Side-chain substitutions in a minibinder against a DUF2116 family protein

A phenylalanine on a strand is the most distinctive residue of the site considered here, on a DUF2116 family Zn-ribbon domain-containing protein from Bacteroidota. The site also includes a strand of lysines, serine and threonines, along with parts of helices and loops. The binder is a helical minibinder of 89 residues. All structures and binding outcomes described here are computed, and none is measured.

Target sequence: MKNCQECGQPIIGRMDKKFCSDLCRNSFNNRLNSNSYNIVRNINNQLRKNRRILEELCPDDKSKTTKSILLSKGFDFNFITNIRPTLKGSIYHFVYDYGYLELDHDFYLIVKDKRLEK

Starting binder sequence: SGAAKRKLYRQFKAELKKAKNANERRIVRKLYKFHKRLLNLIFEDHRNHLRAAGGDRKLVKKIRREHRLELKGMFAMFLEDVKDDIAAQ

Initially, binder helix 2 runs from target P59 along the K64 strand to S68, I69 and S72, while helix 3 meets target K64, T66 and the phenylalanine, F107. Each step is compared with the parent sequence, meaning the best design up to that point.

Step 1 makes G73N in helix 3, where the glycine only grazes target F107. The change is predicted to help binding greatly, and it enters the parent sequence. The asparagine rests against target H105 and F107, probably filling space that glycine leaves empty. Elsewhere, binder R37 and H49 gain hydrogen bonds to target S63 and S68 respectively, binder L41 meets target L57, and binder F34 loses its packing against target S63 and K64.

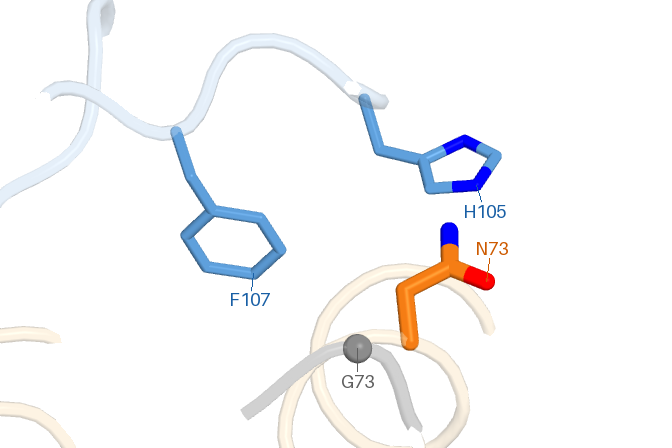
G73N beside target H105 and F107, with the old side chain in gray, the new one in orange and target residues in blue. In every panel, a dashed line is a polar contact in that particular model; the text counts only contacts that most of the models share.

Step 2 makes L38A+L41F in helix 2. L38 lies against target K64, T65 and F107, and L41 against target L57. Predicted binding after these substitutions is much weaker, and neither is kept. The variant cannot be placed reliably on the target. Lost packing at 38, crowding at 41 or both could be responsible.

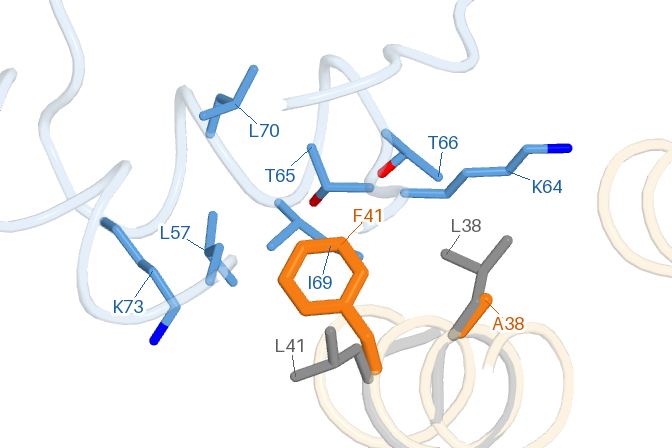
L38A+L41F overlaid on the parent's pose, near target residues including L57, K64, T65 and I69.

Step 3 makes L38A alone, shortening the leucine that touches target K64, T65 and F107. This variant is flagged as probably far looser than the parent sequence in the prediction, and is dropped. It has no dependable binding arrangement. The alanine is thus enough to cause a large loss without L41F, presumably because a methyl group cannot span the two target strands.

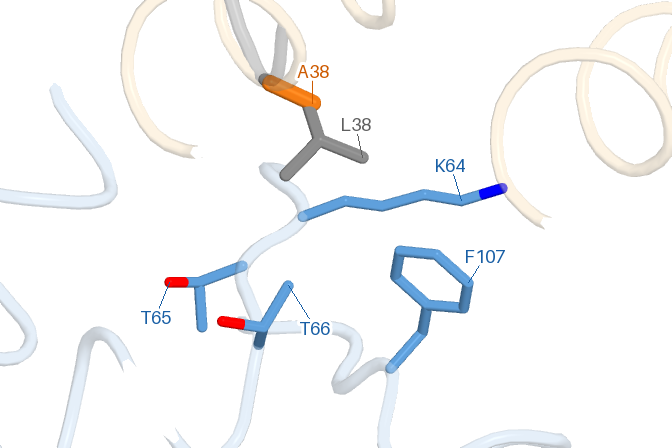
L38A overlaid on the parent's pose, with target K64, T65, T66 and F107.

Step 4 makes L38Y, placing an aromatic ring where the same leucine meets the target strands. The computed outcome is a strongly destabilized complex, so leucine stays. The tyrosine's contacts are uncertain. Together with the alanine result, this suggests a space of limited size that a large, rigid ring overfills.

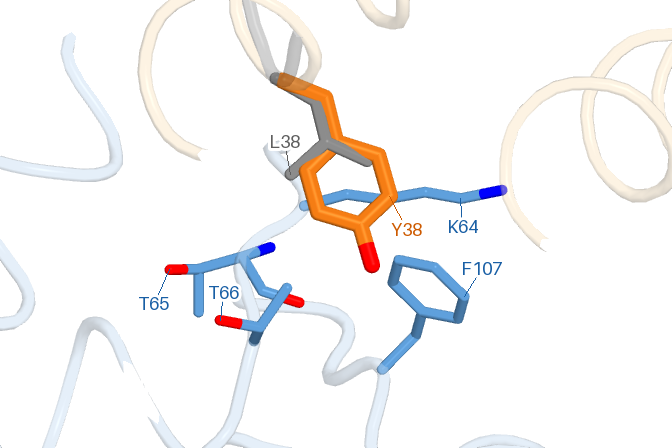
L38Y superimposed on the parent's pose, with target K64, T65, T66 and F107.

Step 5 makes L41I at the helix 2 leucine that touches target L57. The change is predicted to hurt binding severely and is not retained. No trustworthy complex emerges. Since the two residues are isomers, shape is the likely cause: isoleucine branches next to the backbone, which moves its bulk inward and suits a helix somewhat less well.

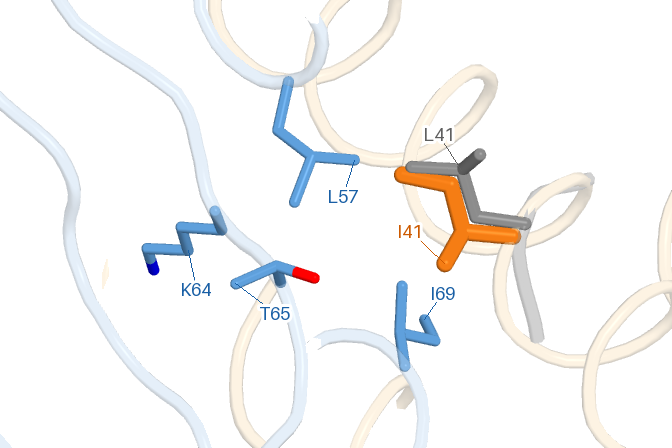
L41I overlaid on the parent's pose, with target L57, K64, T65 and I69.

Step 6 makes M74R in helix 3, where methionine lies against target F107. Modelled binding after M74R is far weaker, and the parent sequence stands. The binder's position becomes uncertain. A flexible, nonpolar methionine can mould itself to a phenyl ring, whereas arginine probably brings a charge that is costly to bury there.

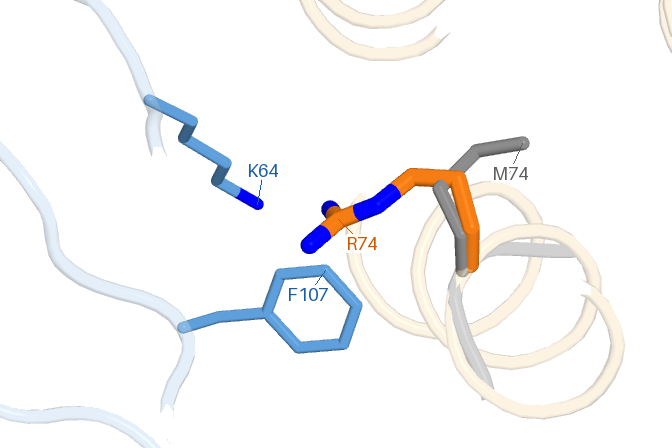
M74R superimposed on the parent's pose, with target K64 and F107.

Step 7 makes D45F+M74Q. D45, in helix 2, hydrogen bonds to target S68 and S72 and sits against S68 and I69, while M74 touches target F107. The prediction flags the pair as probably much looser than the parent sequence, and it is set aside. New contacts cannot be assigned. Phenylalanine cannot supply the hydrogen bonds to the serines, and glutamine makes a nonpolar contact polar, so either substitution could account for the loss.

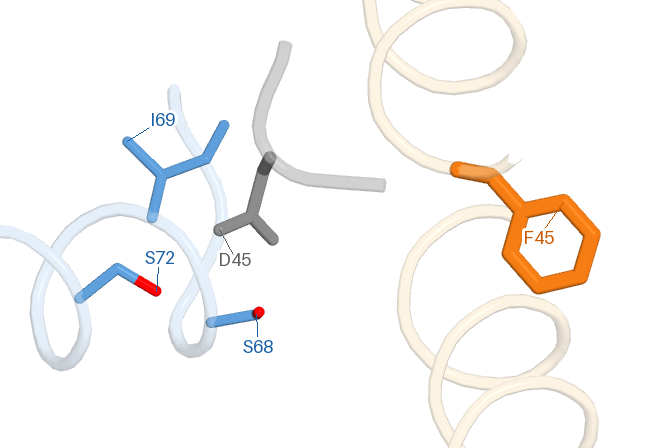
D45F overlaid on the parent's pose, with target S68, I69 and S72.

Step 8 makes R37K+E70M. R37, in helix 2, hydrogen bonds to target S63 and the backbone of target E56 and L57, and lies along L57 and P59. E70, in helix 3, touches target F107 in the parent sequence. The predicted outcome is a greatly destabilized complex, and both substitutions are discarded. The variant has no well-defined placement. Lysine may be unable to reproduce the spread of hydrogen bonds from arginine's guanidinium group, but its effect cannot be separated from that of E70M.

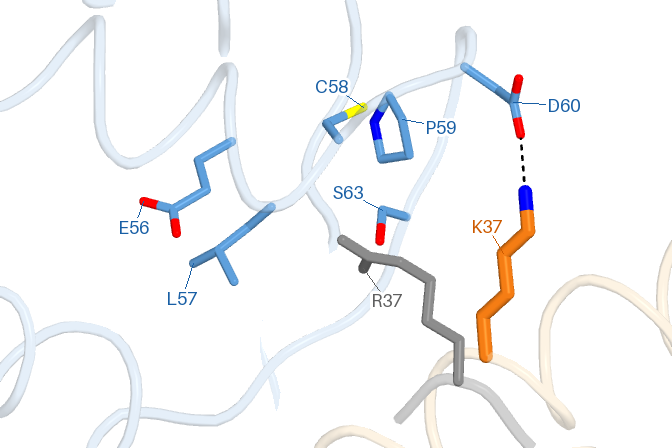
R37K with target E56, L57, C58, P59, D60 and S63.

Step 9 makes R57K+R68K at two helix 3 arginines that have no lasting contact with the target. The change is predicted to be about neutral for binding and is not carried forward. Neither lysine engages the target, although binder H35 now rests against target K64. Exchanges that preserve charge away from the interface plausibly matter little.

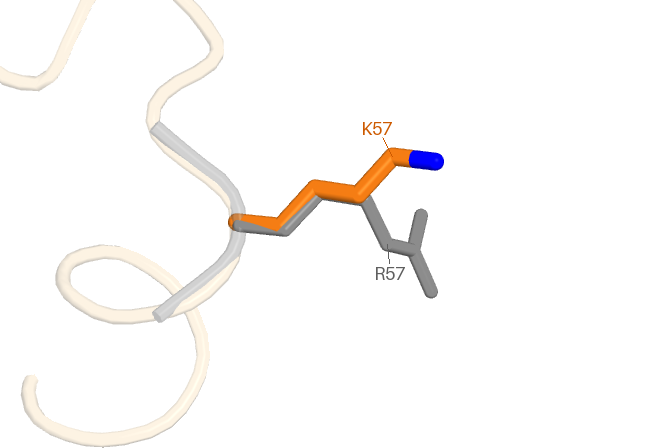
R57K on the binder, with no target residue near enough to be drawn.

Step 10 makes L38V+D45A+E70M. L38 touches target K64, T65 and F107, D45 bonds to target S68 and S72, and E70 meets target F107. Computed binding after these substitutions is much weaker, leaving the parent sequence in place. No reliable arrangement is found. Valine has less reach than leucine, and the alanine side chain cannot hydrogen bond, but the share of each of the three substitutions is unknown.

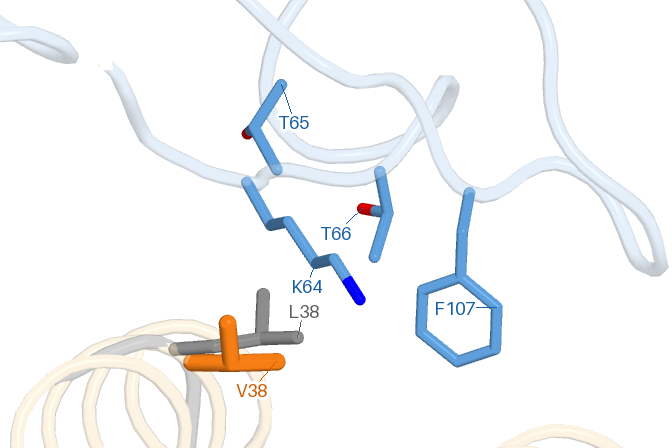
L38V overlaid on the parent's pose, with target K64, T65, T66 and F107.

Step 11 makes M77L in helix 3, where methionine touches both target K64 and F107. The variant is flagged as probably looser than the parent sequence in the prediction, so methionine remains. Leucine keeps the contact with F107 but loses K64, and binder E70 also loses its contact with F107. The longer, unbranched methionine seems better able to bridge the two strands.

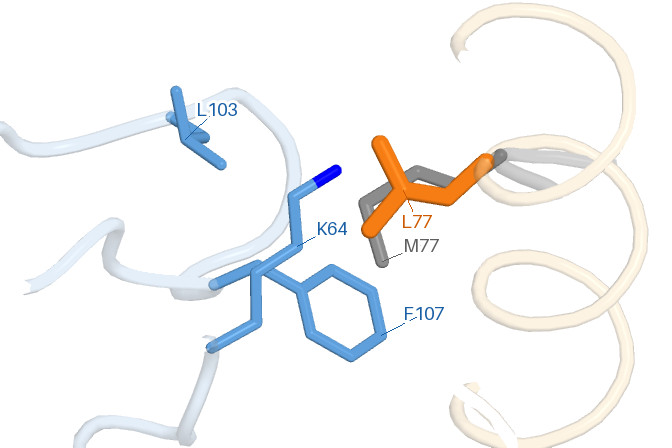
M77L with target K64, L103 and F107.

Step 12 makes N73S+M74W at neighbouring helix 3 positions. Both original residues touch target F107, and N73 also reaches target H105. The modelled outcome is a severely destabilized complex, and the pair is dropped. Its geometry is too uncertain to show contacts. Serine may be too short, tryptophan may be too bulky, or the two effects may combine.

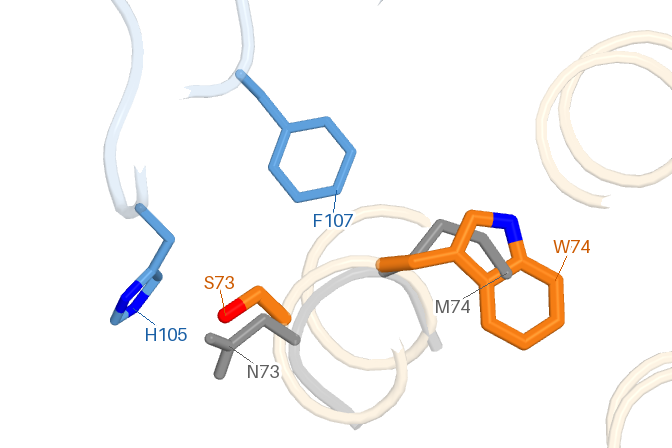
N73S+M74W with target H105 and F107.

Step 13 makes H35I+D81A. H35, in helix 2, brushes target K64, and D81, in helix 3, forms a salt bridge with that lysine. The change is predicted to hurt binding greatly and is not adopted. The variant settles into no dependable position. Removing the lysine's charged partner is a plausible cause, although H35I may contribute as well.

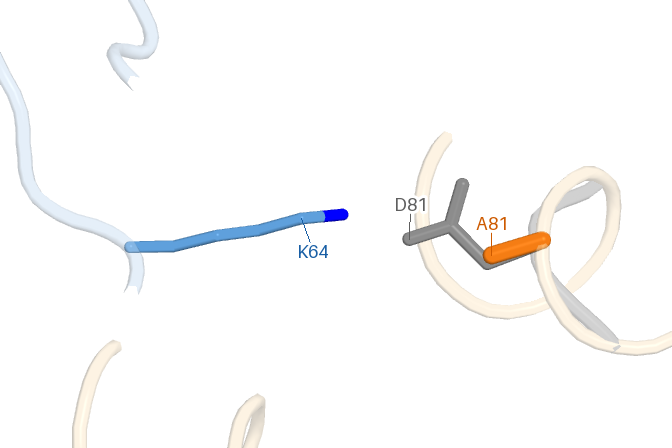
D81A superimposed on the parent's pose, with target K64.

Step 14 makes D45N, replacing the aspartate that bonds to target S68 and S72 with its amide counterpart. Predicted binding after D45N is about the same, and the parent sequence keeps aspartate. Asparagine preserves the hydrogen bonds to both serines and the packing against target I69. Binder H49 shifts its hydrogen bond from target S68 to S72, and binder E70 loses contact with target F107. Size and hydrogen bonding appear to matter more than charge at position 45.

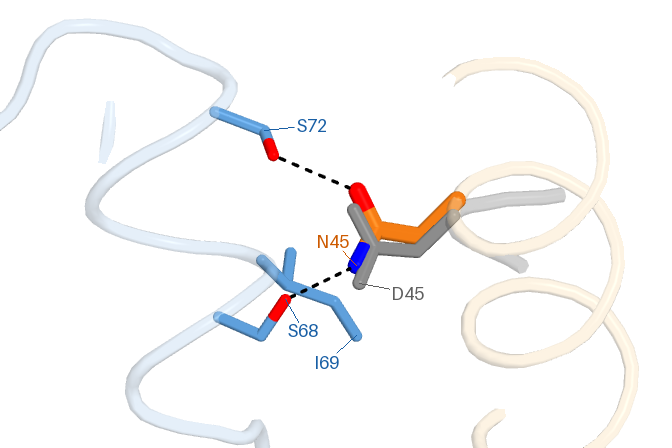
D45N with target S68, I69 and S72.

Step 15 makes K58A+I63L+E70T in helix 3. K58 and I63 have no persistent target contact, while E70 touches target F107. The prediction flags this variant as probably tighter than the parent sequence, and all three substitutions are carried forward. Threonine still touches F107, and the other two positions stay off the target. Binder L41 loses contact with target L57, and binder H49 loses its hydrogen bond to target S68. These contacts do not explain the gain, which cannot be assigned to any one substitution.

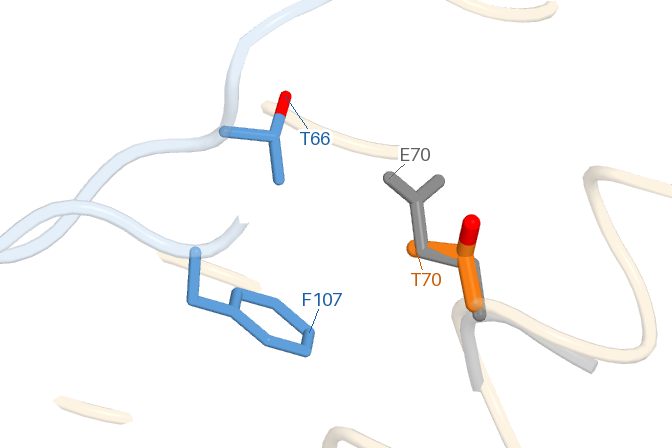
E70T with target T66 and F107.

Step 16 makes D45E+M77I. D45 engages target S68, I69 and S72, and M77 spans target K64 and F107. The computed outcome is a much less stable complex, and neither substitution is kept. The binder cannot be positioned with confidence. Glutamate's extra methylene may carry its carboxylate past the serines, and isoleucine may share leucine's limited reach at 77, but neither is tested alone.

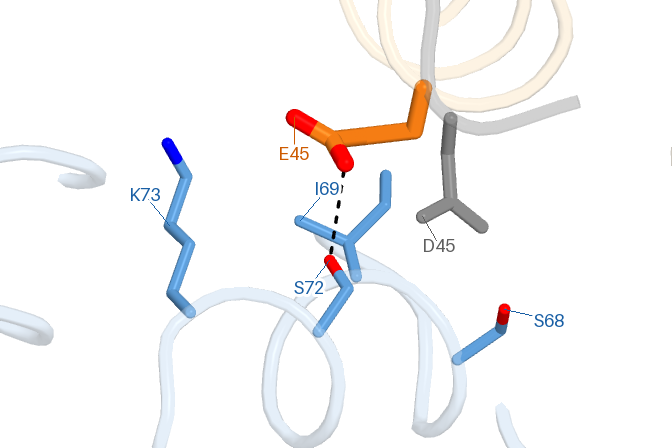
D45E with target S68, I69, S72 and K73.

Step 17 makes L38D, putting a carboxylate where leucine meets target K64, T65 and F107. The change is expected to hurt binding severely and is rejected. No credible bound arrangement results. Despite the nearby lysine, this position apparently calls for nonpolar bulk, and a short aspartate would give up packing while being costly to strip of water.

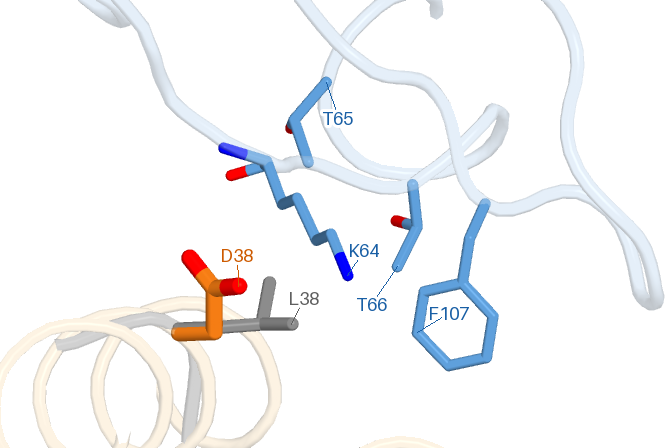
L38D overlaid on the parent's pose, with target K64, T65, T66 and F107.

Step 18 makes T70K+E80R+D84E in helix 3. T70 touches target F107, whereas E80 and D84 make no regular target contact. Modelled binding after these substitutions is essentially the same, and the parent sequence is unchanged. Lysine maintains the F107 contact, R80 just grazes target D104, and E84 stays clear. Binder L41 regains contact with target L57. Position 70 seems to accept varied polar residues, perhaps because their carbon atoms do the packing.

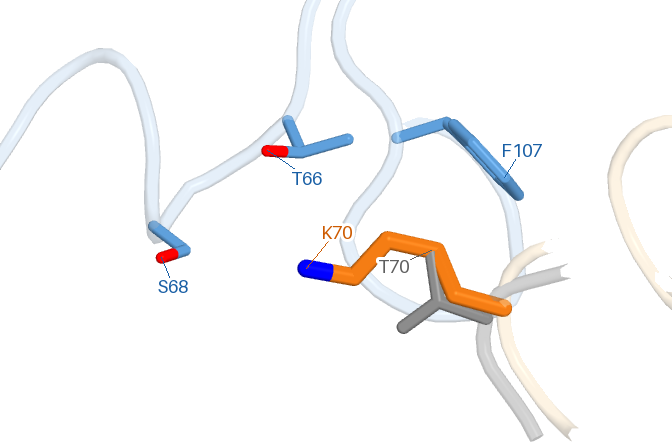
T70K with target T66, S68 and F107.

Step 19 makes F34M+E80R. F34, in helix 2, only skims target K62, and E80 has no stable target contact. The pair is flagged as probably tighter than the parent sequence in the prediction, and both substitutions are kept. Methionine lies along target K62, S63 and K64, while R80 finds no lasting partner. Binder H35 now hydrogen bonds to and rests against target K64, and binder R37 gains packing against target L57. A flexible chain may follow this strand better than a rigid ring does, although no variant isolates F34M.

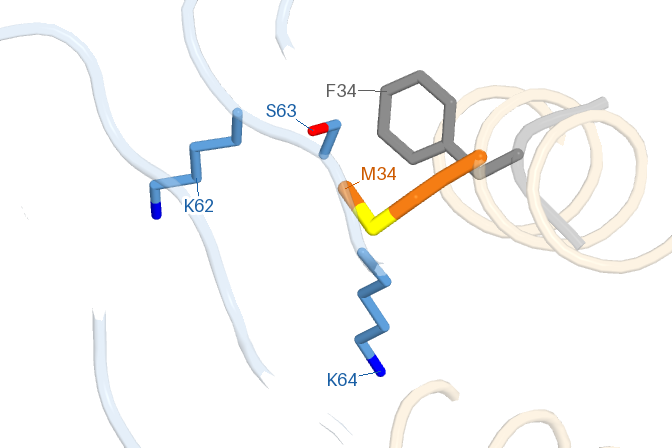
F34M with target K62, S63 and K64.

The best design overall comes from step 19. It carries F34M+K58A+I63L+E70T+G73N+E80R, has a confidently modelled interface and is predicted to bind far better than the starting design.

Final binder sequence: SGAAKRKLYRQFKAELKKAKNANERRIVRKLYKMHKRLLNLIFEDHRNHLRAAGGDRALVKKLRREHRLTLKNMFAMFLRDVKDDIAAQ

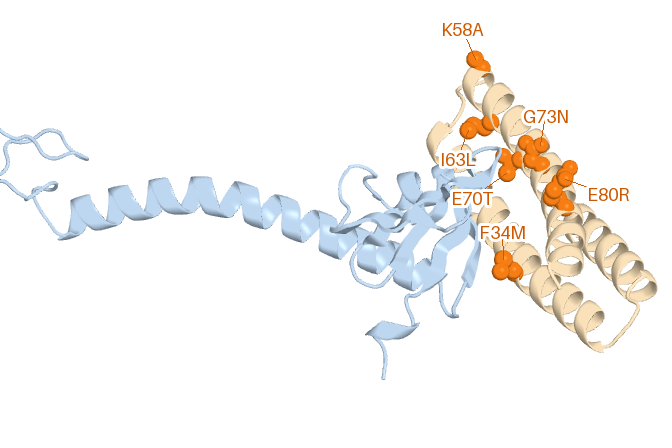
The whole final complex, with the target in pale blue, the binder in pale orange and the side chains that differ from the start as orange spheres.

The predictions favor a binder that covers target F107 and the K64 strand with closely fitted side chains. At the centre this means leucine at binder position 38, methionine at 74 and 77, and asparagine rather than glycine at 73, where it also reaches target H105. Methionine at 34 and threonine at 70 belong to the favored design, though each is supported only in combination with other substitutions.

Around this centre, the favored design places binder H35 and D81 against target K64, and binder R37 against the backbone of target E56 and L57. Position 45 is best served by a short hydrogen-bonding side chain, aspartate or asparagine, facing target S68 and S72. Leucine is preferred to isoleucine at 41, while binder I42 covers target T66 and is never varied.

The predictions argue against a small, aromatic or acidic residue at 38, arginine at 74 and leucine at 77. Combined substitutions also suggest caution in replacing R37 or D81, or in changing the length of the side chain at 45. Conservative exchanges away from the interface appear to be tolerated, but at the interface even a change of branching can carry a large predicted cost.